The target is RelE, the mRNA-degrading endonuclease of the RelBE toxin-antitoxin system from Actinomycetes.

Target sequence: MSTPEHGHDEEQRQPYTLTLRRPARRALAEELPLEAAIAVGELLSGDLLTSPRRVGKRLYPPLDHLYSARRGEYRILYEINDHTRTVTVASIRHRRDAYHT

Starting nanobody binder, numbered sequentially along the chain: QLQLVESGGGLVQPGGSLRLSCEASGFSYTIFFAGWYRQAPGKQRELVAFIFSGGRTTYADSVKGRFTISRDNAKNTVYLQMNSLRPEDTAIYYCATMLEDVDDPGVFGRYWGKGTPVTVSS

Co-folded model of the target and the binder:
């Protein structure tokens, strides 16, 4: 199925392409509790790709190339590349464990 | 061109069974995770069952013990076995998948099937 690529006041520009770095892929496939993995997977394949700047917050320098979104108890760290129209998810981790694991 | 092909719906009596299939054909993709959703007229679409690449599954409370989701990795196909069907299971059933590109691992897309109607009625 193709997406629309033209419009005047289009809110539906081309969705971004999703890329998962290995830690994020592993988290979804193996590590997250099932309910969390479903909820995160729905975010990653939905609103994150249509409105990546709306669904998360930009981090402060020196990490301001990253965005953080939350789904339940999990924090999703990602980058946005508008040139390639790609959202790259670097990690999905429990909020309490972001620095300790 | 990627296509999700749903099949197996139809008319069935209460207490009966149906097996839905959802095949991801076309490009070189693998199913990373997949789910079945359903939508009855005038109602919101709801998750019915979900399966992850590692084989973990989950079900809506309303179908636990009656429905079983499974997959055949060799065929890139996801199944929903629906037993002990009830009139309230009447809906259009949609397959939704996250597919990983075999030629570019780590790149994913989400796809929905067109839906397959299921009617449970005397």
């Amino acid at each position: 199925m193709s997406t629309p690529e033209h419009g005047h006041d289009e809110e539906q520009r081309q969705p971004y392409t999703l890329t998962l770095r290995r830690p994020a892929r592993r988290a979804l496939a193996e590590e997250l509790p099932l309910e969390a993995a479903i909820a995160v997977g729905e975010l990653l394949s939905g609103d994150l790709l249509t409105s990546p700047r709306r669904v998360g917050k930009r981090l402060y320098p020196p990490l301001d190339h990253l965005y953080s979104a939350r789904r339940g108890e999990y924090r999703i760290l990602y980058e946005i590349n508008d040139h390639t129209r790609t959202v790259t998810v670097a990690s999905i981790r429990h909020r309490r464990d972001a620095y300790h694991t | 061109q990627l296509q999700l092909v749903e099949s197996g719906g139809g008319l069935v009596q209460p207490g009966g069974s149906l097996r839905l299939s959802c095949e991801a054909s076309g490009f070189s993709y693998t199913i990373f995770f997949a789910g079945w959703y359903r939508q009855a007229p005038g109602k919101q679409r709801e998750l019915v069952a979900f399966i992850f690449s590692g084989g973990r599954t989950t079900y809506a409370d309303s179908v636990k013990g009656r429905f079983t989701i499974s997959r055949d990795n060799a065929k890139n196909t996801v199944y929903l076995q629906m037993n002990s069907l009830r009139p309230e299971d009447t809906a259009i059933y949609y397959c939704a998948t996250m597919l990983e590109d075999v030629d570019d691992p780590g790149v994913f897309g989400r796809y929905w099937g067109k839906g397959t109607p299921v009617t449970v009625s005397s």

All structures, and all judgments of whether binding rises, falls or holds steady, are computed rather than measured.

What does p.Phe33Met/p.Gly54Asn do to the starting design? The predicted effect is positive, and this mutant becomes the best design so far. In the binder's CDR1, Phe33 rests against target Gly41, whereas the flexible Met33 also reaches target Leu28. In CDR2, Gly54 has no lasting contact, but Asn54 hydrogen-bonds to the backbone of target Ala29. Binder Met98 meanwhile trades target Leu18 for Leu28. Either replacement could account for the gain.

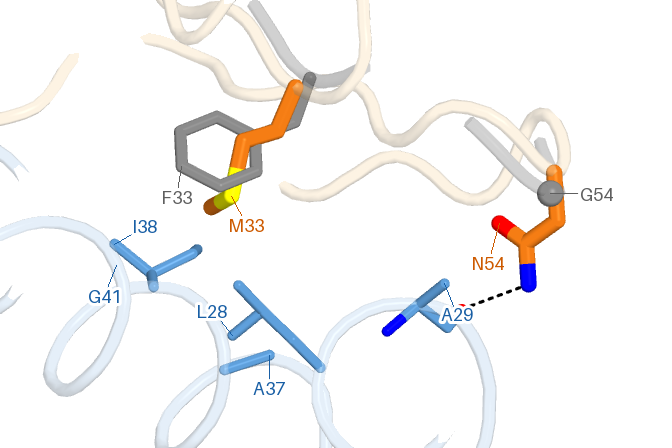
The replacements p.Phe33Met/p.Gly54Asn, with old side chains gray, new ones orange, and target Leu28, Ala29, Ala37, Ile38 and Gly41 blue. Only one of the repeated predictions is pictured each time, with dashes for its possible hydrogen bonds; the discussion ignores those that don't recur across predictions.

How does p.Val107Thr/p.Phe108Leu fare in CDR3? By the score it is superior to the best design so far, and both replacements are kept. Val107 only grazes the target, while the similarly sized Thr107 brings a hydroxyl and hydrogen-bonds to Thr19 on a target strand. Leu108 retains the backbone bond to target Leu18 and the packing against Leu18 and Leu20, but gives up Arg25. Binder Met98 loses target Leu28. The new hydrogen bond may outweigh the lost packing.

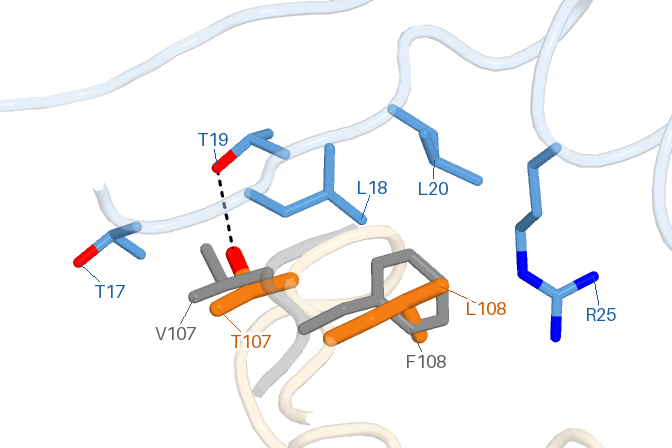
The replacements p.Val107Thr/p.Phe108Leu beside target Thr17, Leu18, Thr19, Leu20 and Arg25.

What follows from p.Arg56Glu/p.Thr107Gln? This pair is computed to be unfavorable and is dropped. Binder Arg56 bonds to the backbone of target Leu32 and lies against Leu34; Glu56, shorter and unable to donate that bond, merely brushes Leu34. Gln107 loses the bond to target Thr19, and binder Met98 leaves target Ser45. The missing hydrogen bonds are a likely cause.

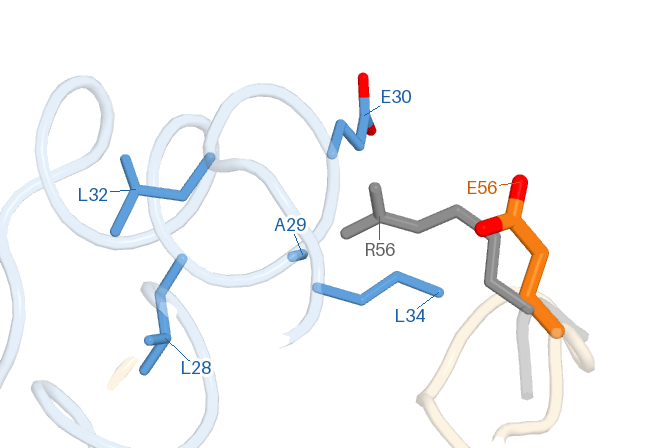
The replacement p.Arg56Glu with target Leu28, Ala29, Glu30, Leu32 and Leu34.

Where does p.Met98Ile/p.Thr107Asn stand? It is far inferior by the score, so neither replacement stays. Beforehand, binder Met98 touches target Ser45 and binder Thr107 bonds to target Thr19. The mutant cannot be placed reliably on the target, leaving no new contacts to explain the result.

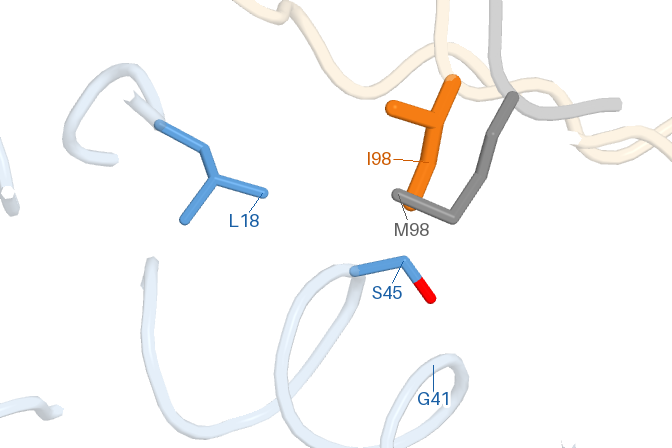
The replacement p.Met98Ile with target Leu18, Gly41 and Ser45.

What happens with p.Phe32Trp/p.Glu100Asp? The predicted effect is strongly negative, and the pair is discarded. Binder Phe32 lies against Arg25, Leu28 and Ala29 on a target helix, while binder Glu100 forms a salt bridge with that same arginine. No dependable arrangement emerges for the mutant. A larger ring might crowd the helix, or a shorter acid might fall short of its partner.

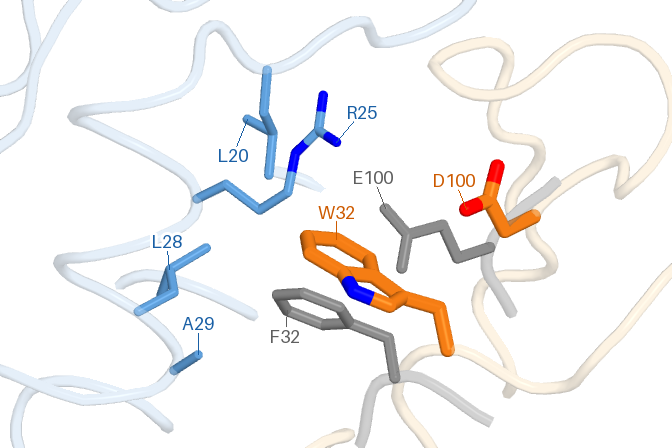
The replacements p.Phe32Trp/p.Glu100Asp with target Leu20, Arg25, Leu28 and Ala29.

How does p.Phe52Leu/p.Ser53Leu compare? It is computed to be favorable and is carried forward. Binder Leu52 keeps the phenylalanine's hydrophobic contacts with target Leu34 and Ala37 but loses Ile38. Leu53, like the serine, only skims target Ala29, and now skims Arg25 too. Binder Arg56 stops packing against target Leu34. These contacts do not explain the improvement.

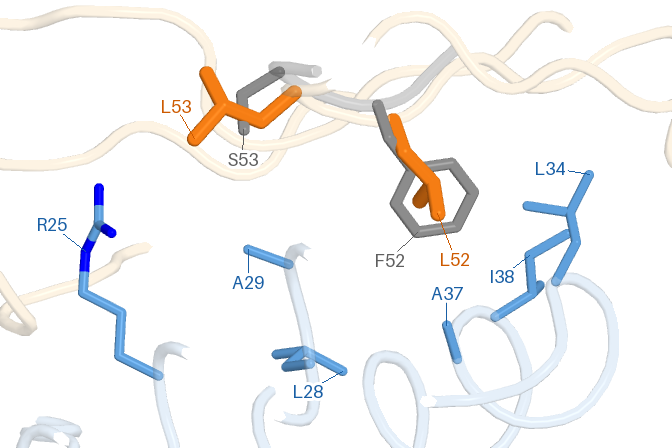
The replacements p.Phe52Leu/p.Ser53Leu with target Arg25, Ala29, Leu34, Ala37 and Ile38.

What comes of p.Phe32Met/p.Leu53Ile? By the score this mutant is far inferior, and it is set aside. Binder Met32 holds on to target Arg25 but loses the ring's contacts with Leu28 and Ala29, and binder Thr107 loses its bond to target Thr19. In return, binder Ile53 packs against target Ala29, Asn54 bonds to that residue's backbone, and Glu100 leans on target Arg25. These gains apparently cannot offset the losses.

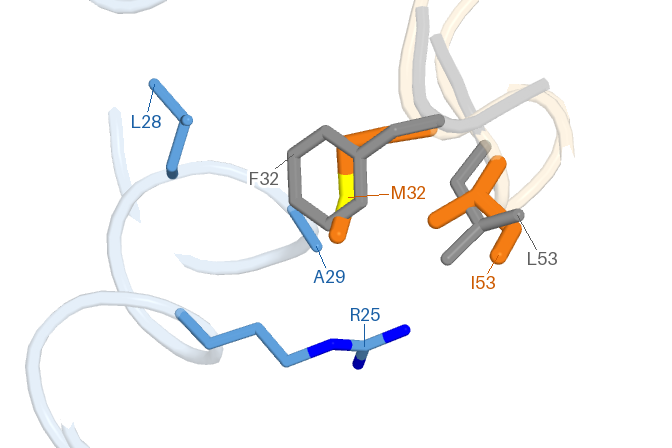
The replacements p.Phe32Met/p.Leu53Ile beside target Arg25, Leu28 and Ala29.

What is the effect of p.Ser28Asn/p.Thr30Arg/p.Thr57Ser? It is predicted to be positive, and all three join the best design so far. Binder position 28 has no stable target contact before or after, and position 57 remains at the fringe of target Leu34. Arg30 replaces a threonine that makes no steady contact and brings a positive charge near target Arg25, which would ordinarily repel it. The contacts offer no reason for the gain.

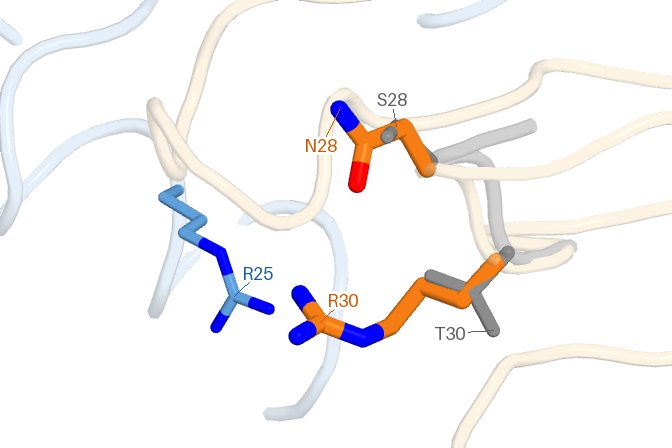
The replacements p.Ser28Asn/p.Thr30Arg with target Arg25.

How does the design respond to p.Leu52Phe/p.Gly106Asn? The change is computed to be highly unfavorable and is not kept. Binder Leu52 normally meets target Leu34 and Ala37, and Gly106 bonds backbone to backbone with target Leu20; the mutant's placement is too uncertain to read. Since earlier designs accommodate Phe52, suspicion falls more on losing the glycine, although that replacement is not tested alone.

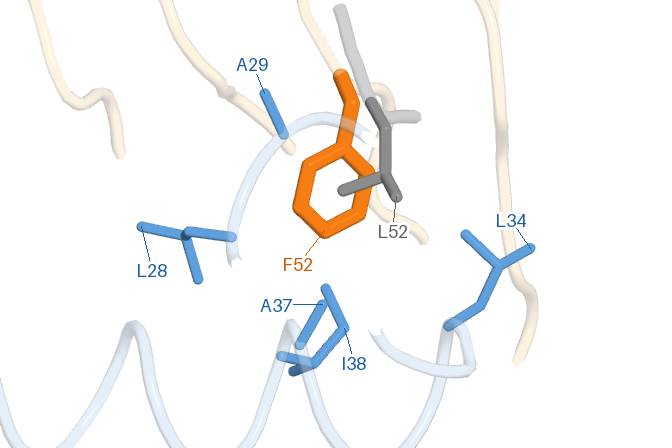
The replacement p.Leu52Phe with target Leu28, Ala29, Leu34, Ala37 and Ile38.

What about p.Glu100Arg/p.Gly106Val/p.Leu108Val? The predicted effect is sharply negative, leaving the best design so far unchanged. There is no trustworthy model of this complex. Arg100 would turn the salt bridge with target Arg25 into a meeting of like charges, and the branched valines might distort the CDR3 backbone where it bonds to target Leu18 and Leu20.

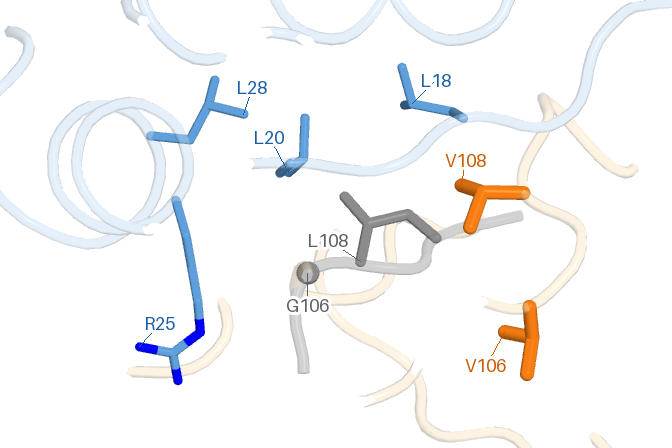
The replacements p.Gly106Val/p.Leu108Val with target Leu18, Leu20, Arg25 and Leu28.

How does p.Phe32Pro/p.Pro105Val turn out? It is far inferior by the score and is dropped. The binder gives up the ring that covers target Arg25, Leu28 and Ala29, along with a proline that lightly touches target Leu20 and Arg25. Both replacements also alter backbone freedom, but with no reliable structure for the mutant, the cause remains conjecture.

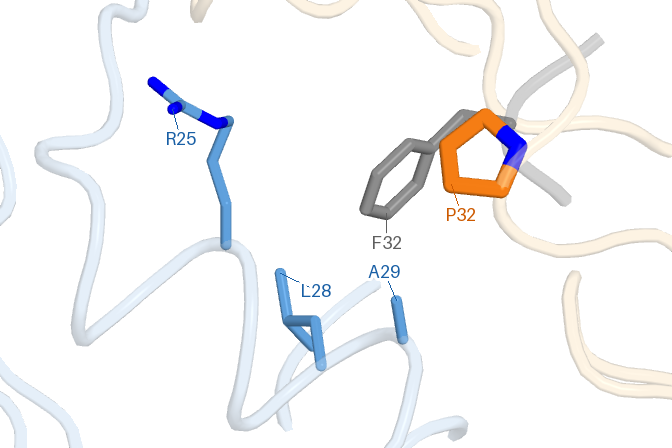
The replacement p.Phe32Pro with target Arg25, Leu28 and Ala29.

What does p.Phe50Tyr/p.Leu53Asp/p.Asn54Pro do in CDR2? The predicted effect is roughly neutral, and the mutant is not adopted. Tyr50 sits against target Ile38 just as Phe50 does. Binder positions 53 and 54 lose only faint contacts around target Ala29, while binder Arg56 gains a bond to that residue's backbone. Keeping the aromatic contact and shedding only marginal ones may explain the tolerance.

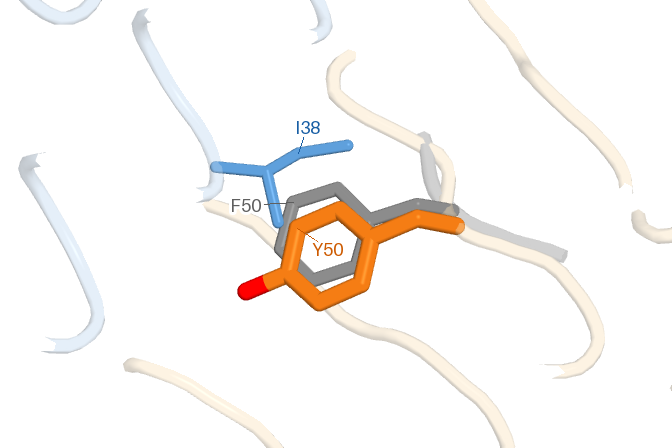
The replacement p.Phe50Tyr beside target Ile38.

Where does p.Met33Asn/p.Asp104Asn lead? This mutant is far superior by the score and becomes the best design so far. Binder Met33 packs against target Leu28, whereas the Asn33 amide hydrogen-bonds to its backbone. Binder Leu52 and Leu53 now settle against target Ala29, and Asn54 against target Glu30, although Met98 loses target Ser45. The new bond and added CDR2 packing are a plausible explanation. Position 104 has no steady contact either way, but removing its charge may also contribute.

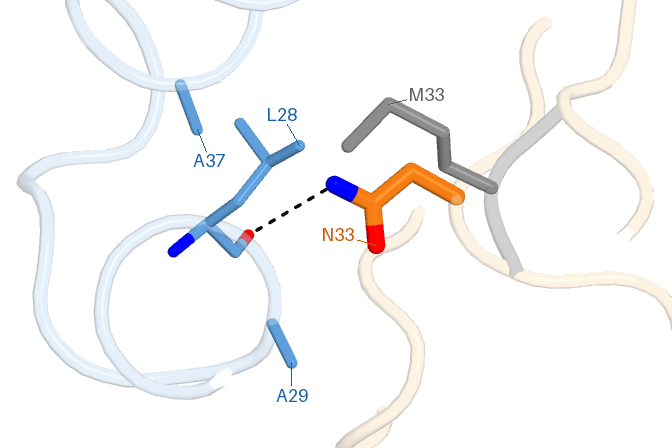
The replacement p.Met33Asn beside target Leu28, Ala29 and Ala37.

What results from p.Asn33Arg/p.Arg56Lys/p.Gly106Gln? The combination is computed to be very unfavorable and is rejected. The long Arg33 bonds to the target backbone at Ala37 and Ile38 instead of Leu28. Lys56 loses the arginine's bonds to the backbone of target Glu30 and Leu32 and scarcely reaches Leu34. Gln106 keeps the backbone bond to target Leu20 and adds packing there. Binder Tyr37 gains a bond to target Glu42, but Leu52 and Thr107 let go of target Ala29 and Thr19, respectively, suggesting a shifted fit.

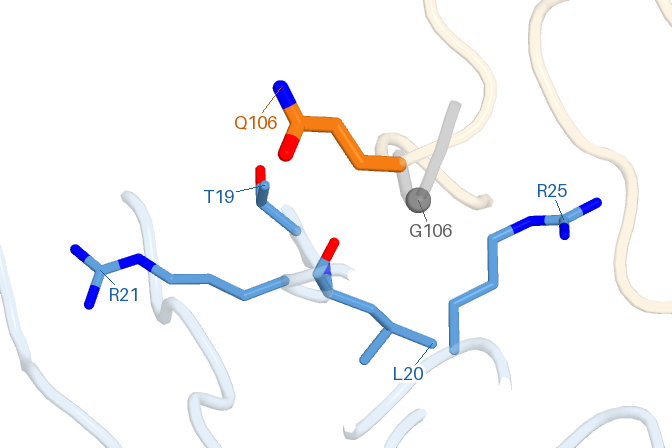
The replacement p.Gly106Gln with target Thr19, Leu20, Arg21 and Arg25.

How does p.Phe50Ile/p.Gly106Ser perform? Its predicted effect is strongly negative, so Phe50 and Gly106 remain. Binder Ile50 still contacts target Ile38. Ser106 preserves the backbone bond to target Leu20, packs against it, and adds a hydrogen bond to target Arg25. The contacts do not account for the decline, which might reflect the loss of the ring's shape or of glycine's backbone freedom.

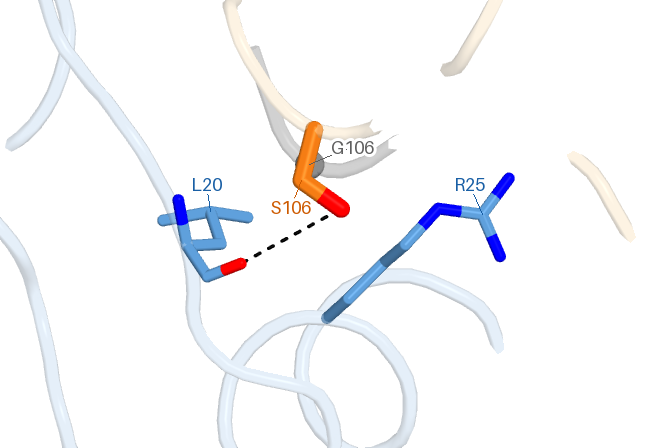
The replacement p.Gly106Ser beside target Leu20 and Arg25.

And p.Asn33Ser/p.Gly106Ala? It is far inferior by the score and goes no further. The shorter Ser33 loses the bond to target Leu28 and finds no other steady partner, while Ala106 maintains the backbone bond to target Leu20. Binder Phe50 gains target Leu34, but Leu52, Met98 and Thr107 lose their respective contacts with target Ala29, Leu28 and Thr19. Either replacement could be unsettling the interface.

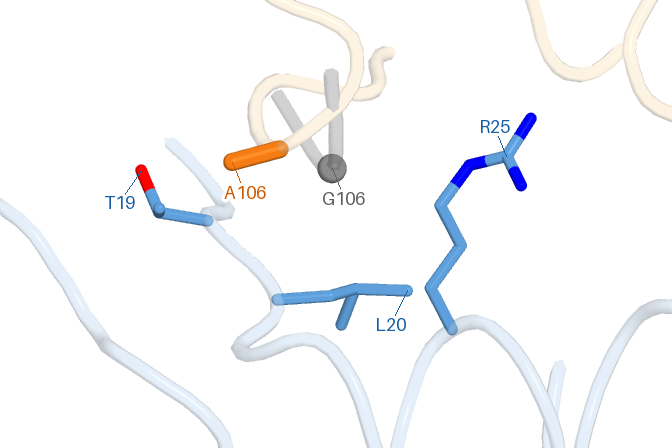
The replacement p.Gly106Ala with target Thr19, Leu20 and Arg25.

What is predicted for p.Met98Trp/p.Pro105Glu? It is about level with the best design so far, which stays in place. Binder Met98 touches target Leu28 at this stage, whereas the large Trp98 spreads across target Leu18, Gly41, Leu44 and Ser45. Glu105 packs against target Arg25, which the proline only grazes. There seems to be room for both, but broader contact brings no clear predicted benefit.

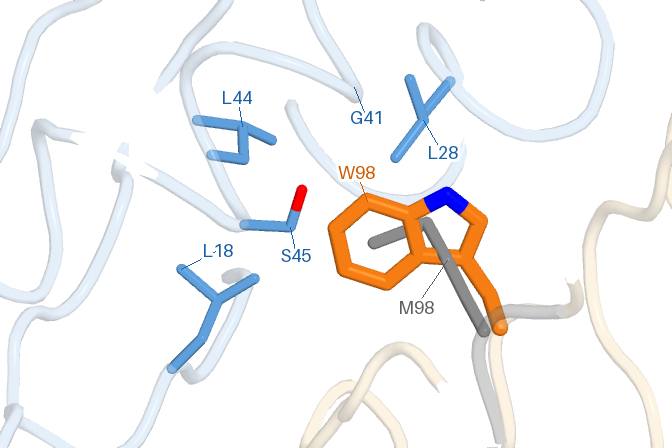
The replacement p.Met98Trp with target Leu18, Leu28, Gly41, Leu44 and Ser45.

How does p.Phe32Arg/p.Pro105Thr compare? The pair is computed to be highly unfavorable and is left behind. The mutant's position on the target is unresolved. Arg32 would put a positive charge where the binder's ring meets target Arg25 and the nonpolar Leu28 and Ala29, a likely mismatch. Binder Pro105 makes little contact, though it may help shape CDR3.

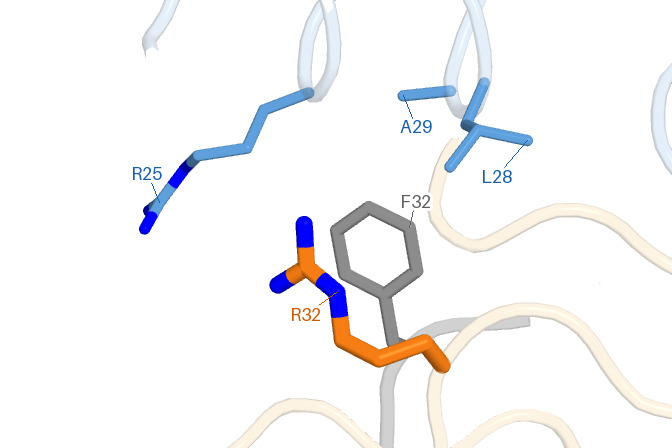
The replacement p.Phe32Arg with target Arg25, Leu28 and Ala29.

What does p.Phe32Pro/p.Leu52Met bring? A large negative effect is predicted, and neither replacement is retained. Pro32 touches target Ala29 but not Arg25 or Leu28, while Met52 keeps the leucine's contacts and adds target Glu30. Binder Phe50 gains target Leu34, and Leu53 forms a backbone bond with target Ala29, but Met98 loses target Leu28 and Thr107 its bond to target Thr19. Extra CDR2 contact seems unable to make up for the missing ring.

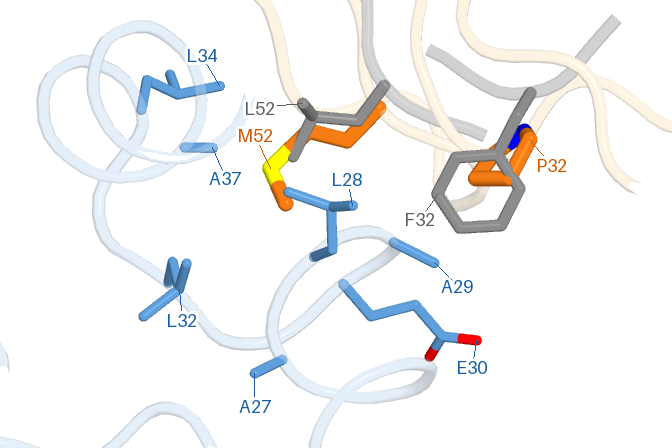
The replacements p.Phe32Pro/p.Leu52Met with target Leu28, Ala29, Glu30, Leu34 and Ala37.

The best design overall is the one completed by p.Met33Asn/p.Asp104Asn, and it is far superior to the start by the score, with a confidently predicted interface. Relative to the start, it carries p.Ser28Asn/p.Thr30Arg/p.Phe33Asn/p.Phe52Leu/p.Ser53Leu/p.Gly54Asn/p.Thr57Ser/p.Asp104Asn/p.Val107Thr/p.Phe108Leu.

Its sequence is: QLQLVESGGGLVQPGGSLRLSCEASGFNYRIFNAGWYRQAPGKQRELVAFILLNGRSTYADSVKGRFTISRDNAKNTVYLQMNSLRPEDTAIYYCATMLEDVDNPGTLGRYWGKGTPVTVSS

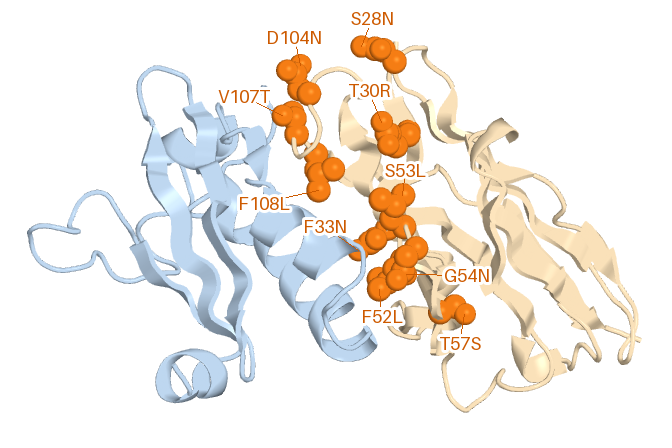
The whole final complex, with the target pale blue, the binder pale orange, and side chains that differ from the start as orange spheres.

The predictions favor a binder that combines nonpolar packing on RelE's helices with hydrogen bonds to its exposed backbone. In CDR1, that means phenylalanine at 32 to cover target Arg25, Leu28 and Ala29, and a short amide at 33 to reach the backbone of Leu28. In CDR2, they favor an aromatic ring at 50 against target Ile38, leucine at 52 against target Ala29, Leu34 and Ala37, and arginine at 56 to bond to the target loop at Glu30 and Leu32. In CDR3, Glu100 pairs with target Arg25, while Gly106, Thr107 and Leu108 follow the target strand from Leu20 to Leu18, supplying backbone bonds, a small hydroxyl side chain and hydrophobic packing. Binder positions 53, 54, 98 and 105 tolerate at least some variation.

The predictions argue most against replacing binder Phe32 or Gly106: every mutant that does so is far inferior, although each carries other replacements too. With the same caveat, they discourage shortening or reversing the acid at 100, giving up Arg56, and exchanging Thr107 for an amide. They favor preserving this fit over adding contacts for their own sake.